Editing a minibinder against a MafI family immunity protein

The binder covered a largely helical, acidic surface on a MafI family immunity protein from Actinomycetes. Glutamate and aspartate side chains ran through this surface, along with a greasy patch of leucine, tyrosine and valine and a second patch around a phenylalanine.

Target sequence: MEPDYFMWVAAELRELASRLRGRLSDSAERLVEEYVSVNELGLALESLVDALAEAEQPVSADERATMLALANPMGLQDEVTRALAFCPLP

Starting design, a two-helix minibinder of 66 residues: SSERERERRGYALIRVLRKYGRVLVAAVEARESGDEQTYRKLERLIDFLKDAIEAAEREFERAARQ

Co-folded model of the target and the binder:
């Protein structure tokens, strides 16, 4: 895996978590960062979408597209799609 | 509906169990490589996930009785 790709995914996950701040609890935000800090980017993405699904938070079409673009190279498209089914559109 | 809630809780339990398994593998890898700092972080994640599994099991059982 190229270092630029890995760094780009981590940056995208941190930016996504920042955008979702009002929809994620403080503990959910910390958990996502803990997974990123141990290079478990797939677990970070799963943890982020699971937190949104558990709280049934609204997730926009653009946000879904971003999450799925991150999920696909990591083989998580089905997992993310399943979790997002519990999130309404805004 | 109670059926949709049962499905939701079932998927939540499956997801937390998958995370637990992945973190266990990561912890073994960190220990084998001598990465003590990462291993300690993963140990805390393992402890958190054990509690999260118990909570998810309780929610699943509650939904299954509806």
């Amino acid at each position: 895996m190229e270092p630029d790709y890995f760094m780009w995914v981590a940056a995208e996950l941190r930016e996504l978590a920042s955008r979702l701040r009002g929809r994620l609890s403080d503990s959910a935000e910390r958990l996502v960062e803990e997974y990123v800090s141990v290079n478990e980017l797939g677990l970070a993405l799963e943890s982020l979408v699971d937190a949104l699904a558990e709280a049934e938070q609204p997730v926009s079409a653009d946000e879904r597209a971003t999450m799925l673009a991150l999920a696909n190279p990591m083989g998580l498209q089905d997992e993310v799609t399943r979790a997002l089914a519990f999130c309404p559109l805004p | 509906s109670s059926e949709r809630e049962r499905e939701r809780r079932g998927y939540a339990l499956i997801r937390v169990l998958r995370k637990y398994g992945r973190v266990l593998v990561a912890a073994v890898e960190a220990r084998e490589s001598g990465d003590e700092q990462t291993y300690r972080k993963l140990e805390r994640l393992i402890d958190f996930l054990k509690d999260a599994i118990e909570a998810a099991e309780r929610e699943f059982e509650r939904a299954a009785r509806q």

Every structure and binding outcome here was computed, and none was measured.

At the start, the binder's first helix set Arg8, Arg9, Arg15, Arg18, Lys19 and Arg22 against the target's acids, while its Arg4 and Tyr11 lay against target Phe86. On the second helix, Thr38, Lys41, Leu42, Leu45 and Phe48 covered target Leu31, Tyr35 and Val38. Each step edited the best design so far, called the template, and was compared with it.

Step 1. R22Q+L42Y seemed to leave predicted affinity for the target far lower. Binder Arg22 had rested on target Leu43 and formed a salt bridge with Glu46, while binder Leu42 had touched target Val38. Glutamine removed a charge and tyrosine added bulk, but the variant could not be placed reliably, and neither edit could be singled out. Both were dropped.

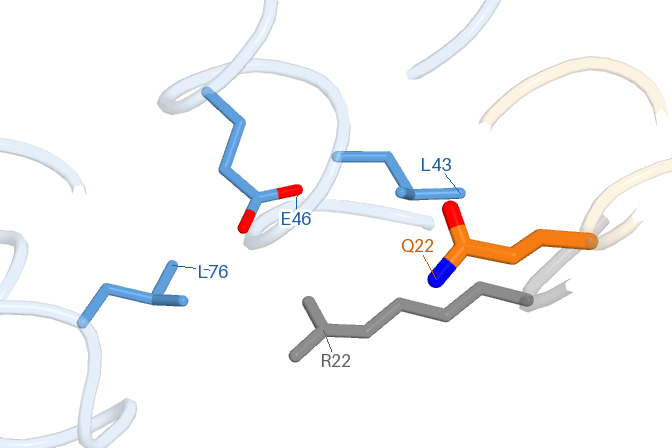
R22Q near target Leu43, Glu46 and Leu76, with the old side chain gray, the new one orange and target residues blue. Only one of the repeated predictions is pictured each time, with dashes for its possible hydrogen bonds; the description keeps to bonds found in a majority of the models.

Step 2. A note on K41E: it greatly weakened predicted affinity. Binder Lys41 had leaned on target Val38, and with glutamate there no dependable binding arrangement emerged. A negative charge near target Glu34, on an already acidic surface, may have been repelled. The template kept its lysine.

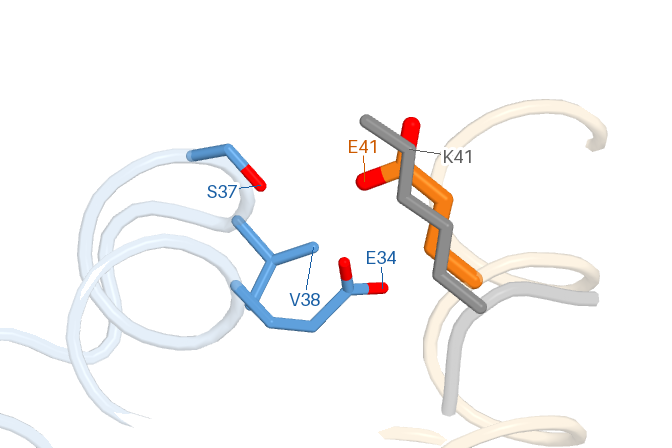
K41E beside target Glu34, Ser37 and Val38.

Step 3. So, L42I+L45A versus the template: the variant was predicted to bind far more weakly. Binder Leu42 and Leu45 had covered target Val38 and Tyr35, respectively. Reshaping one and shortening the other probably thinned this hydrophobic contact, although the new geometry was uncertain. Both leucines stayed.

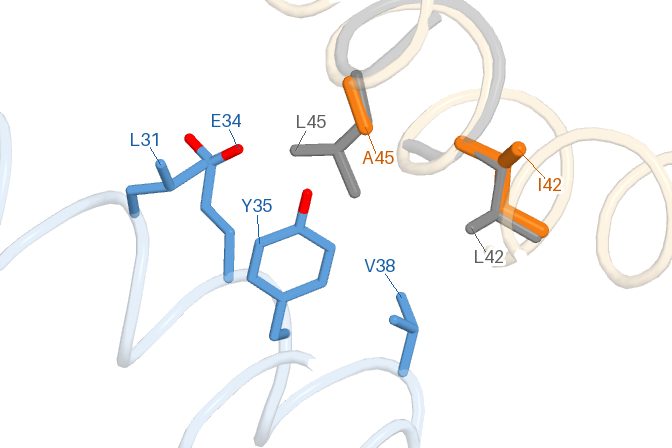
L42I+L45A laid onto the earlier design's pose, with target Leu31, Glu34, Tyr35 and Val38.

Step 4. Y11H appeared to leave predicted affinity about where it was. Binder Tyr11 had lain against target Arg82 and Phe86, whereas the smaller histidine found no consistent partner. This suggested that the tyrosine's contacts added little in that setting. The edit was not carried forward.

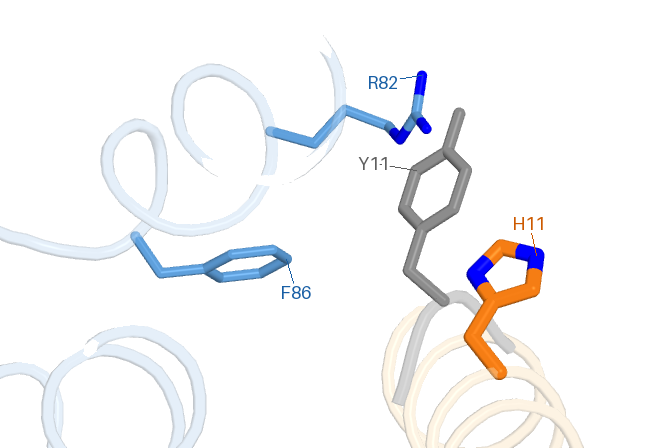
Y11H with target Arg82 and Phe86.

Step 5. As for Y11Q+L49Y, it sharply weakened computed affinity. Glutamine removed the binder's ring beside target Arg82 and Phe86, and tyrosine enlarged binder Leu49, which had only grazed target Tyr35. With no trustworthy model of the complex, lost packing could not be told apart from crowding. The template stood.

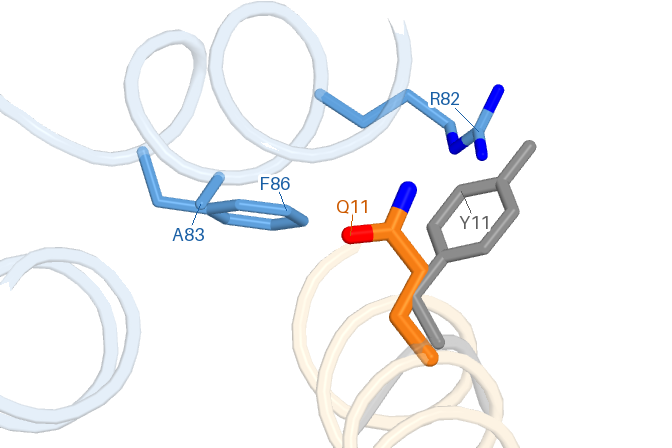
Y11Q near target Arg82, Ala83 and Phe86.

Step 6. Against the template, the K19R variant was predicted to bind much more weakly. Binder Lys19 had lain along target Leu43 and Glu46 and paired with Asp50. Arginine kept the charge, yet the binder no longer settled convincingly on the target. Its longer side chain and broad tip may have fitted poorly, so charge alone seemed insufficient. Lysine was retained.

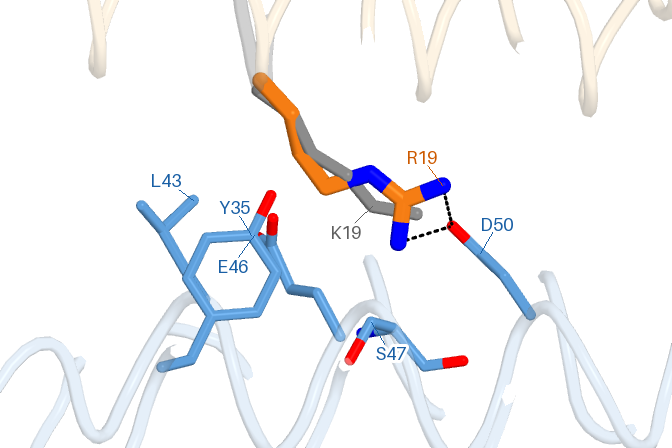
K19R among target Tyr35, Leu43, Glu46, Ser47 and Asp50.

Step 7. It seemed that R15K left predicted affinity higher. Binder Lys15 touched target Asp50 and formed a salt bridge with it, just as arginine had. Elsewhere, binder Tyr11 lost its packing against target Phe86, and binder Lys19 its packing against target Glu46. These contacts did not explain the gain, though a slimmer side chain may have been easier to accommodate. The variant became the template.

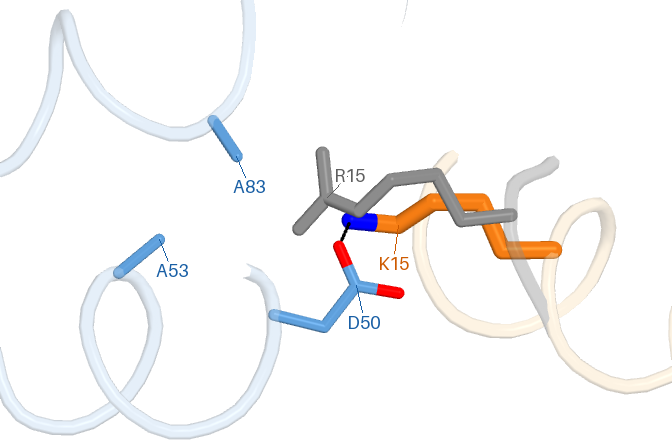
R15K with target Asp50, Ala53 and Ala83.

Step 8. A note on Y11H+K19R+A26L: it weakened modelled affinity severely. Binder Tyr11 had been hydrogen-bonded to target Arg82, Lys19 had paired with target Asp50, and Ala26 had just brushed target Glu40. The new contacts could not be established. K19R was a plausible culprit given step 6, but it was not isolated here, and all three edits were discarded.

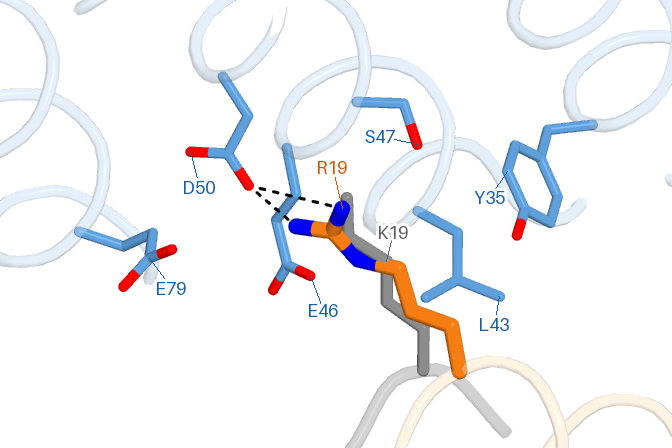
K19R near target Leu43, Glu46, Asp50 and Glu79.

Step 9. So, R4A+L45W versus the template: the variant was expected to bind far more weakly. Binder Arg4 by then only skimmed target Phe86, while binder Leu45 sat against target Tyr35. Tryptophan may have been too large for that spot, but the complex was poorly defined and losing the arginine could also have mattered. Neither edit was kept.

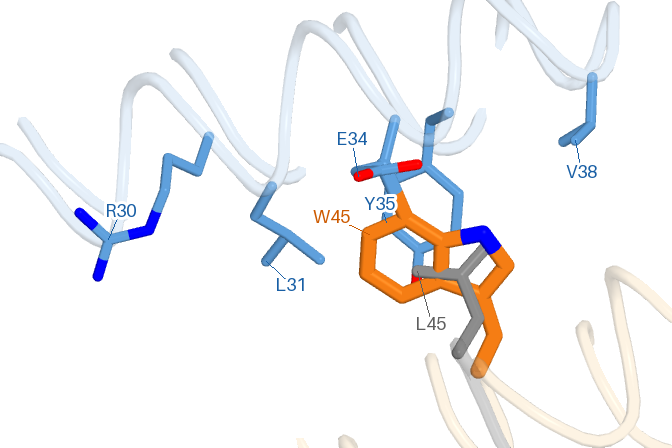
L45W facing target Arg30, Leu31, Glu34, Tyr35 and Val38.

Step 10. Y11W+L45F appeared to leave computed affinity much lower. Both edits enlarged binder side chains already in contact, Tyr11 with target Arg82 and Leu45 with target Tyr35. Large, rigid rings might have held the helices away from the surface, though no reliable placement was available to show it. The template was unchanged.

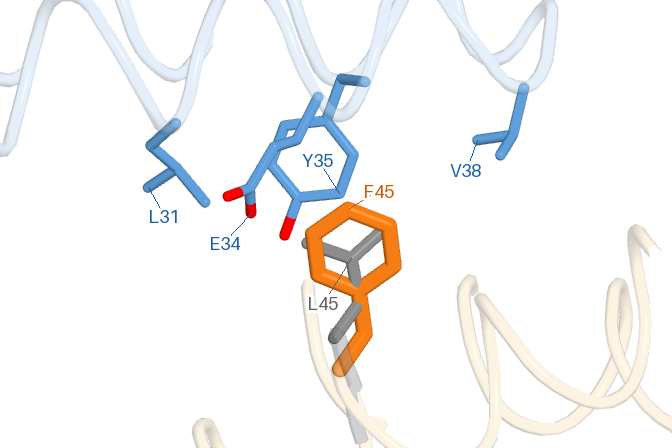
L45F beside target Leu31, Glu34, Tyr35 and Val38.

Step 11. As for L45V, it greatly weakened predicted affinity. Binder Leu45 had reached target Tyr35, and with valine the binder's position became uncertain. Valine is also hydrophobic but is a carbon shorter, so this lone edit suggested that reach mattered here. Leucine remained.

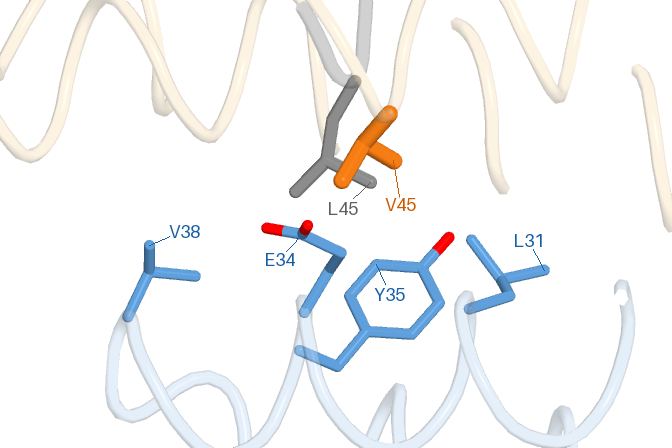
L45V with target Leu31, Glu34, Tyr35 and Val38.

Step 12. Compared with the template, the Y11H+K15G+F48K variant was predicted to bind far more tightly. Binder His11 gave up tyrosine's hydrogen bond to target Arg82 but nestled against Arg82, Ala83 and Phe86. Binder Gly15 lost the salt bridge to target Asp50 and hardly met that residue. At binder position 48, a ring against target Leu31 gave way to a lysine paired with target Glu34.

The wider interface shifted too. Binder Arg4 gained a hydrogen bond to the backbone of target Ala85, Val23 met target Tyr35, and Leu45 met target Glu34. Binder Arg8 lost its hydrogen bond to the backbone of target Ala53, and Arg22 lost a salt bridge to target Glu40. Since Y11H alone had been neutral, glycine may have made room for histidine to settle while Lys48 added a favorable charge, but no single edit could be credited. All three entered the template.

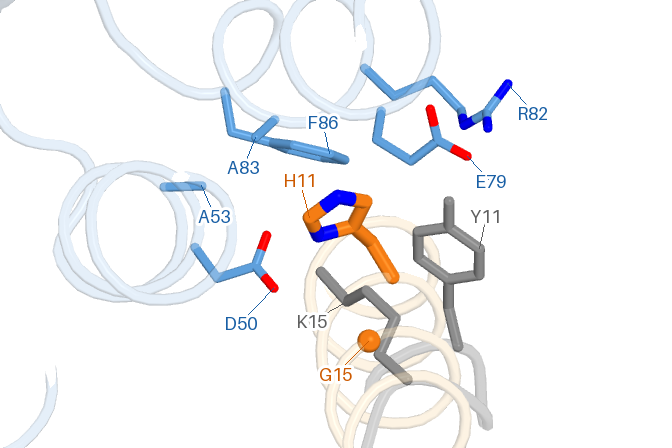
Y11H+K15G with target Asp50, Ala53, Glu79, Arg82, Ala83 and Phe86.

Step 13. It seemed that H11Y+K19Y left predicted affinity far lower. The edits replaced binder His11, seated against target Arg82, Ala83 and Phe86, and binder Lys19, which touched target Leu43 and paired with Asp50. No credible complex resulted. Tyrosine could not supply the lysine's salt bridge, a likely cost, although the larger ring at position 11 may also have interfered. Both edits were set aside.

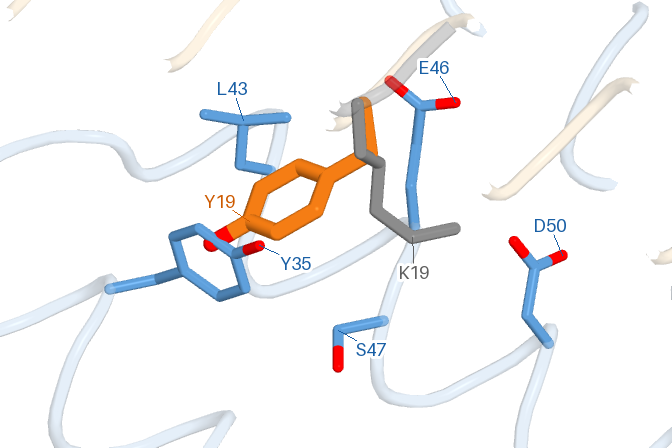
K19Y laid onto the earlier design's pose, near target Leu43, Glu46, Ser47 and Asp50.

Step 14. A note on R22Y: it left modelled affinity essentially as it was. Binder Tyr22 preserved arginine's contact with target Leu43 but lost the salt bridge to Glu46. Covering the leucine therefore seemed enough in this template, even without the charge. With no clear gain, Arg22 stayed.

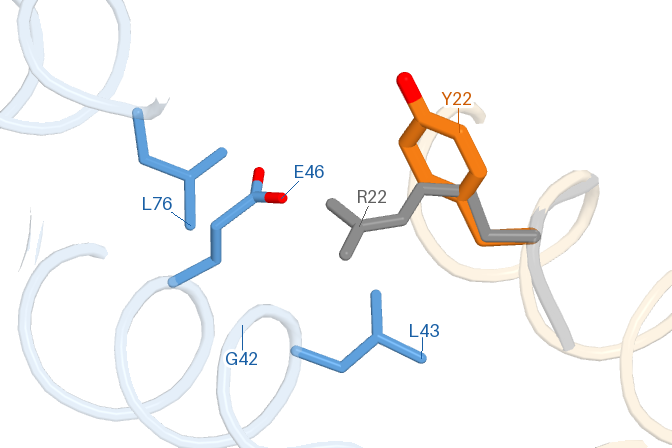
R22Y beside target Gly42, Leu43, Glu46 and Leu76.

Step 15. So, L45I+R62E versus the template: the variant was predicted to bind more tightly. Binder Ile45 kept leucine's contacts with target Glu34 and Tyr35 and added Leu31. Binder Val23 also reached target Leu43, while binder Leu42 parted from target Val38. Binder position 62 had no lasting contact before or after. Isoleucine's different branching may have suited the patch, but an indirect effect of Glu62 could not be excluded. Both edits were carried forward.

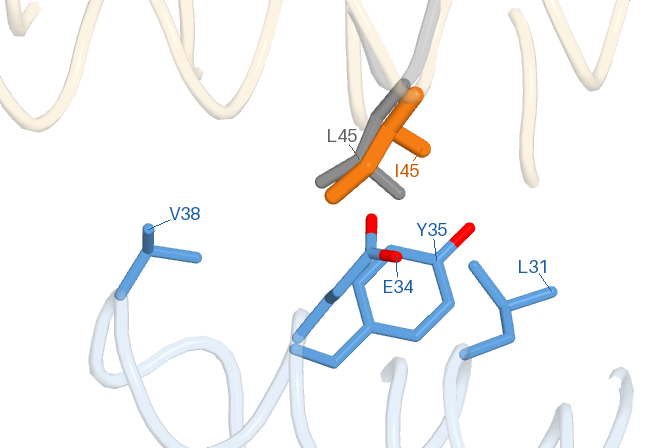
L45I facing target Leu31, Glu34, Tyr35 and Val38.

Step 16. F60L seemed to leave computed affinity about where it was. Neither phenylalanine nor leucine at this position, late in the binder's second helix, engaged the target consistently, which probably explained the indifference. The template kept Phe60.

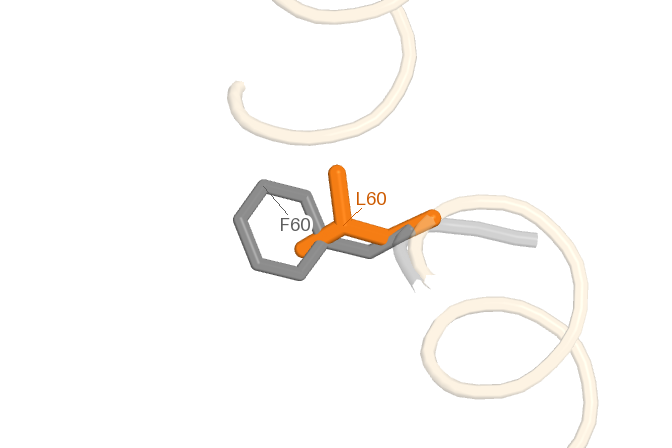
F60L, with no target residue close enough to be drawn.

Step 17. As for K19Y+T38W, it weakened predicted affinity by a wide margin. Binder Lys19 had touched target Leu43 and Ser47 and paired with Asp50, and binder Thr38 had rested on target Val38. The variant's placement was unresolved. Another loss involving Lys19 pointed toward that residue, though tryptophan's bulk could have contributed. Neither edit was adopted.

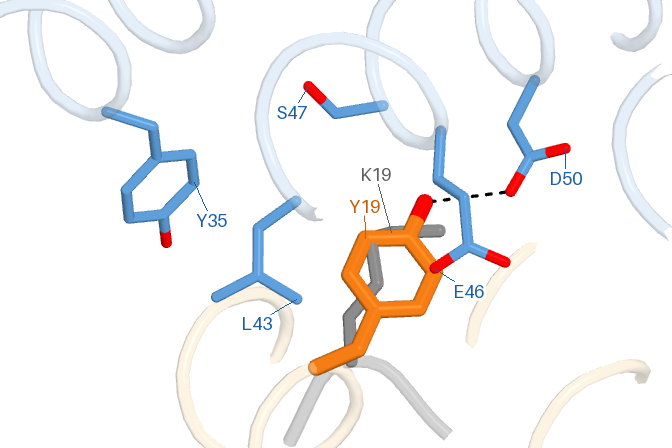
K19Y among target Tyr35, Leu43, Glu46, Ser47 and Asp50.

Step 18. Set against the template, the Q37E variant was predicted to bind about equally well. Binder position 37 had no regular target partner with either side chain. Unlike the glutamate in step 2, this one presumably lay far enough from the surface to be tolerated. The edit was not retained.

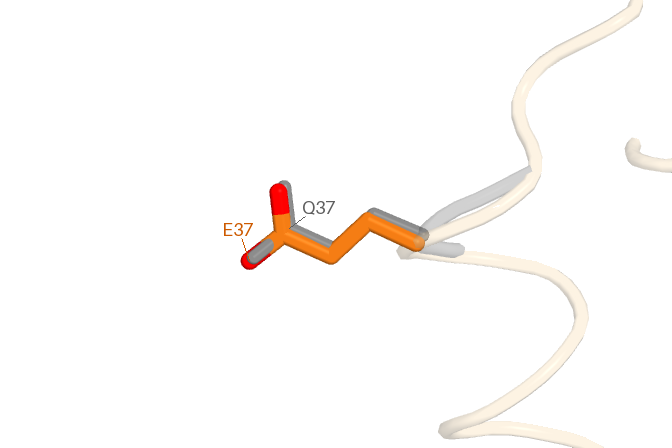
Q37E, with no target residue near enough to appear.

The best design came from step 15. It differed from the start by Y11H+R15G+L45I+F48K+R62E and was predicted to bind far more tightly, with a confidently modelled interface.

Final sequence: SSERERERRGHALIGVLRKYGRVLVAAVEARESGDEQTYRKLERIIDKLKDAIEAAEREFEEAARQ

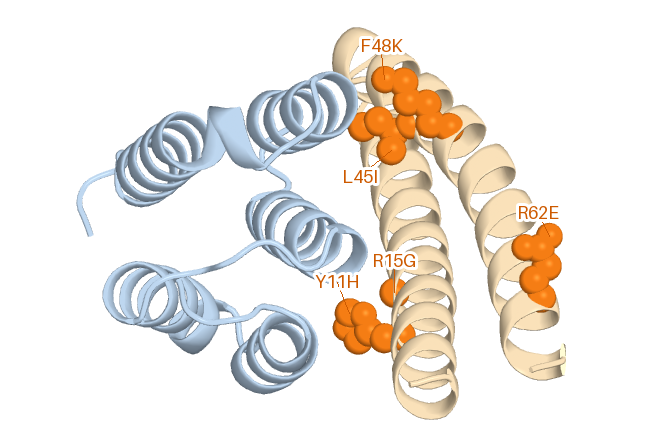
The whole final complex, with the target pale blue, the binder pale orange and side chains that differ from the start as orange spheres.

Overall, the predictions favored a first helix that met the target's acids with positive charges: binder Arg8 with Glu56, Arg9 with Glu54, Arg18 with Glu79, Lys19 with Asp50 and Arg22 with Glu46. The first three were never edited, so their individual worth remained unknown. Binder position 19 appeared to need lysine specifically, whereas position 22 also accepted a tyrosine that covered target Leu43. Histidine at binder position 11, against target Arg82, Ala83 and Phe86, was favored in combination with glycine at 15 and lysine at 48.

On the second helix, the predictions favored binder Thr38 and Lys41 over target Val38, and Lys48 opposite target Glu34. Binder position 45 did best with a leucine-sized aliphatic side chain, isoleucine in the best design, which shared target Tyr35 with binder Val23. The predictions argued against replacing Lys19, putting glutamate at 41 or shortening residue 45. Added aromatic bulk at 38, 42, 45 or 49 also looked best avoided, though each was tried only alongside another edit.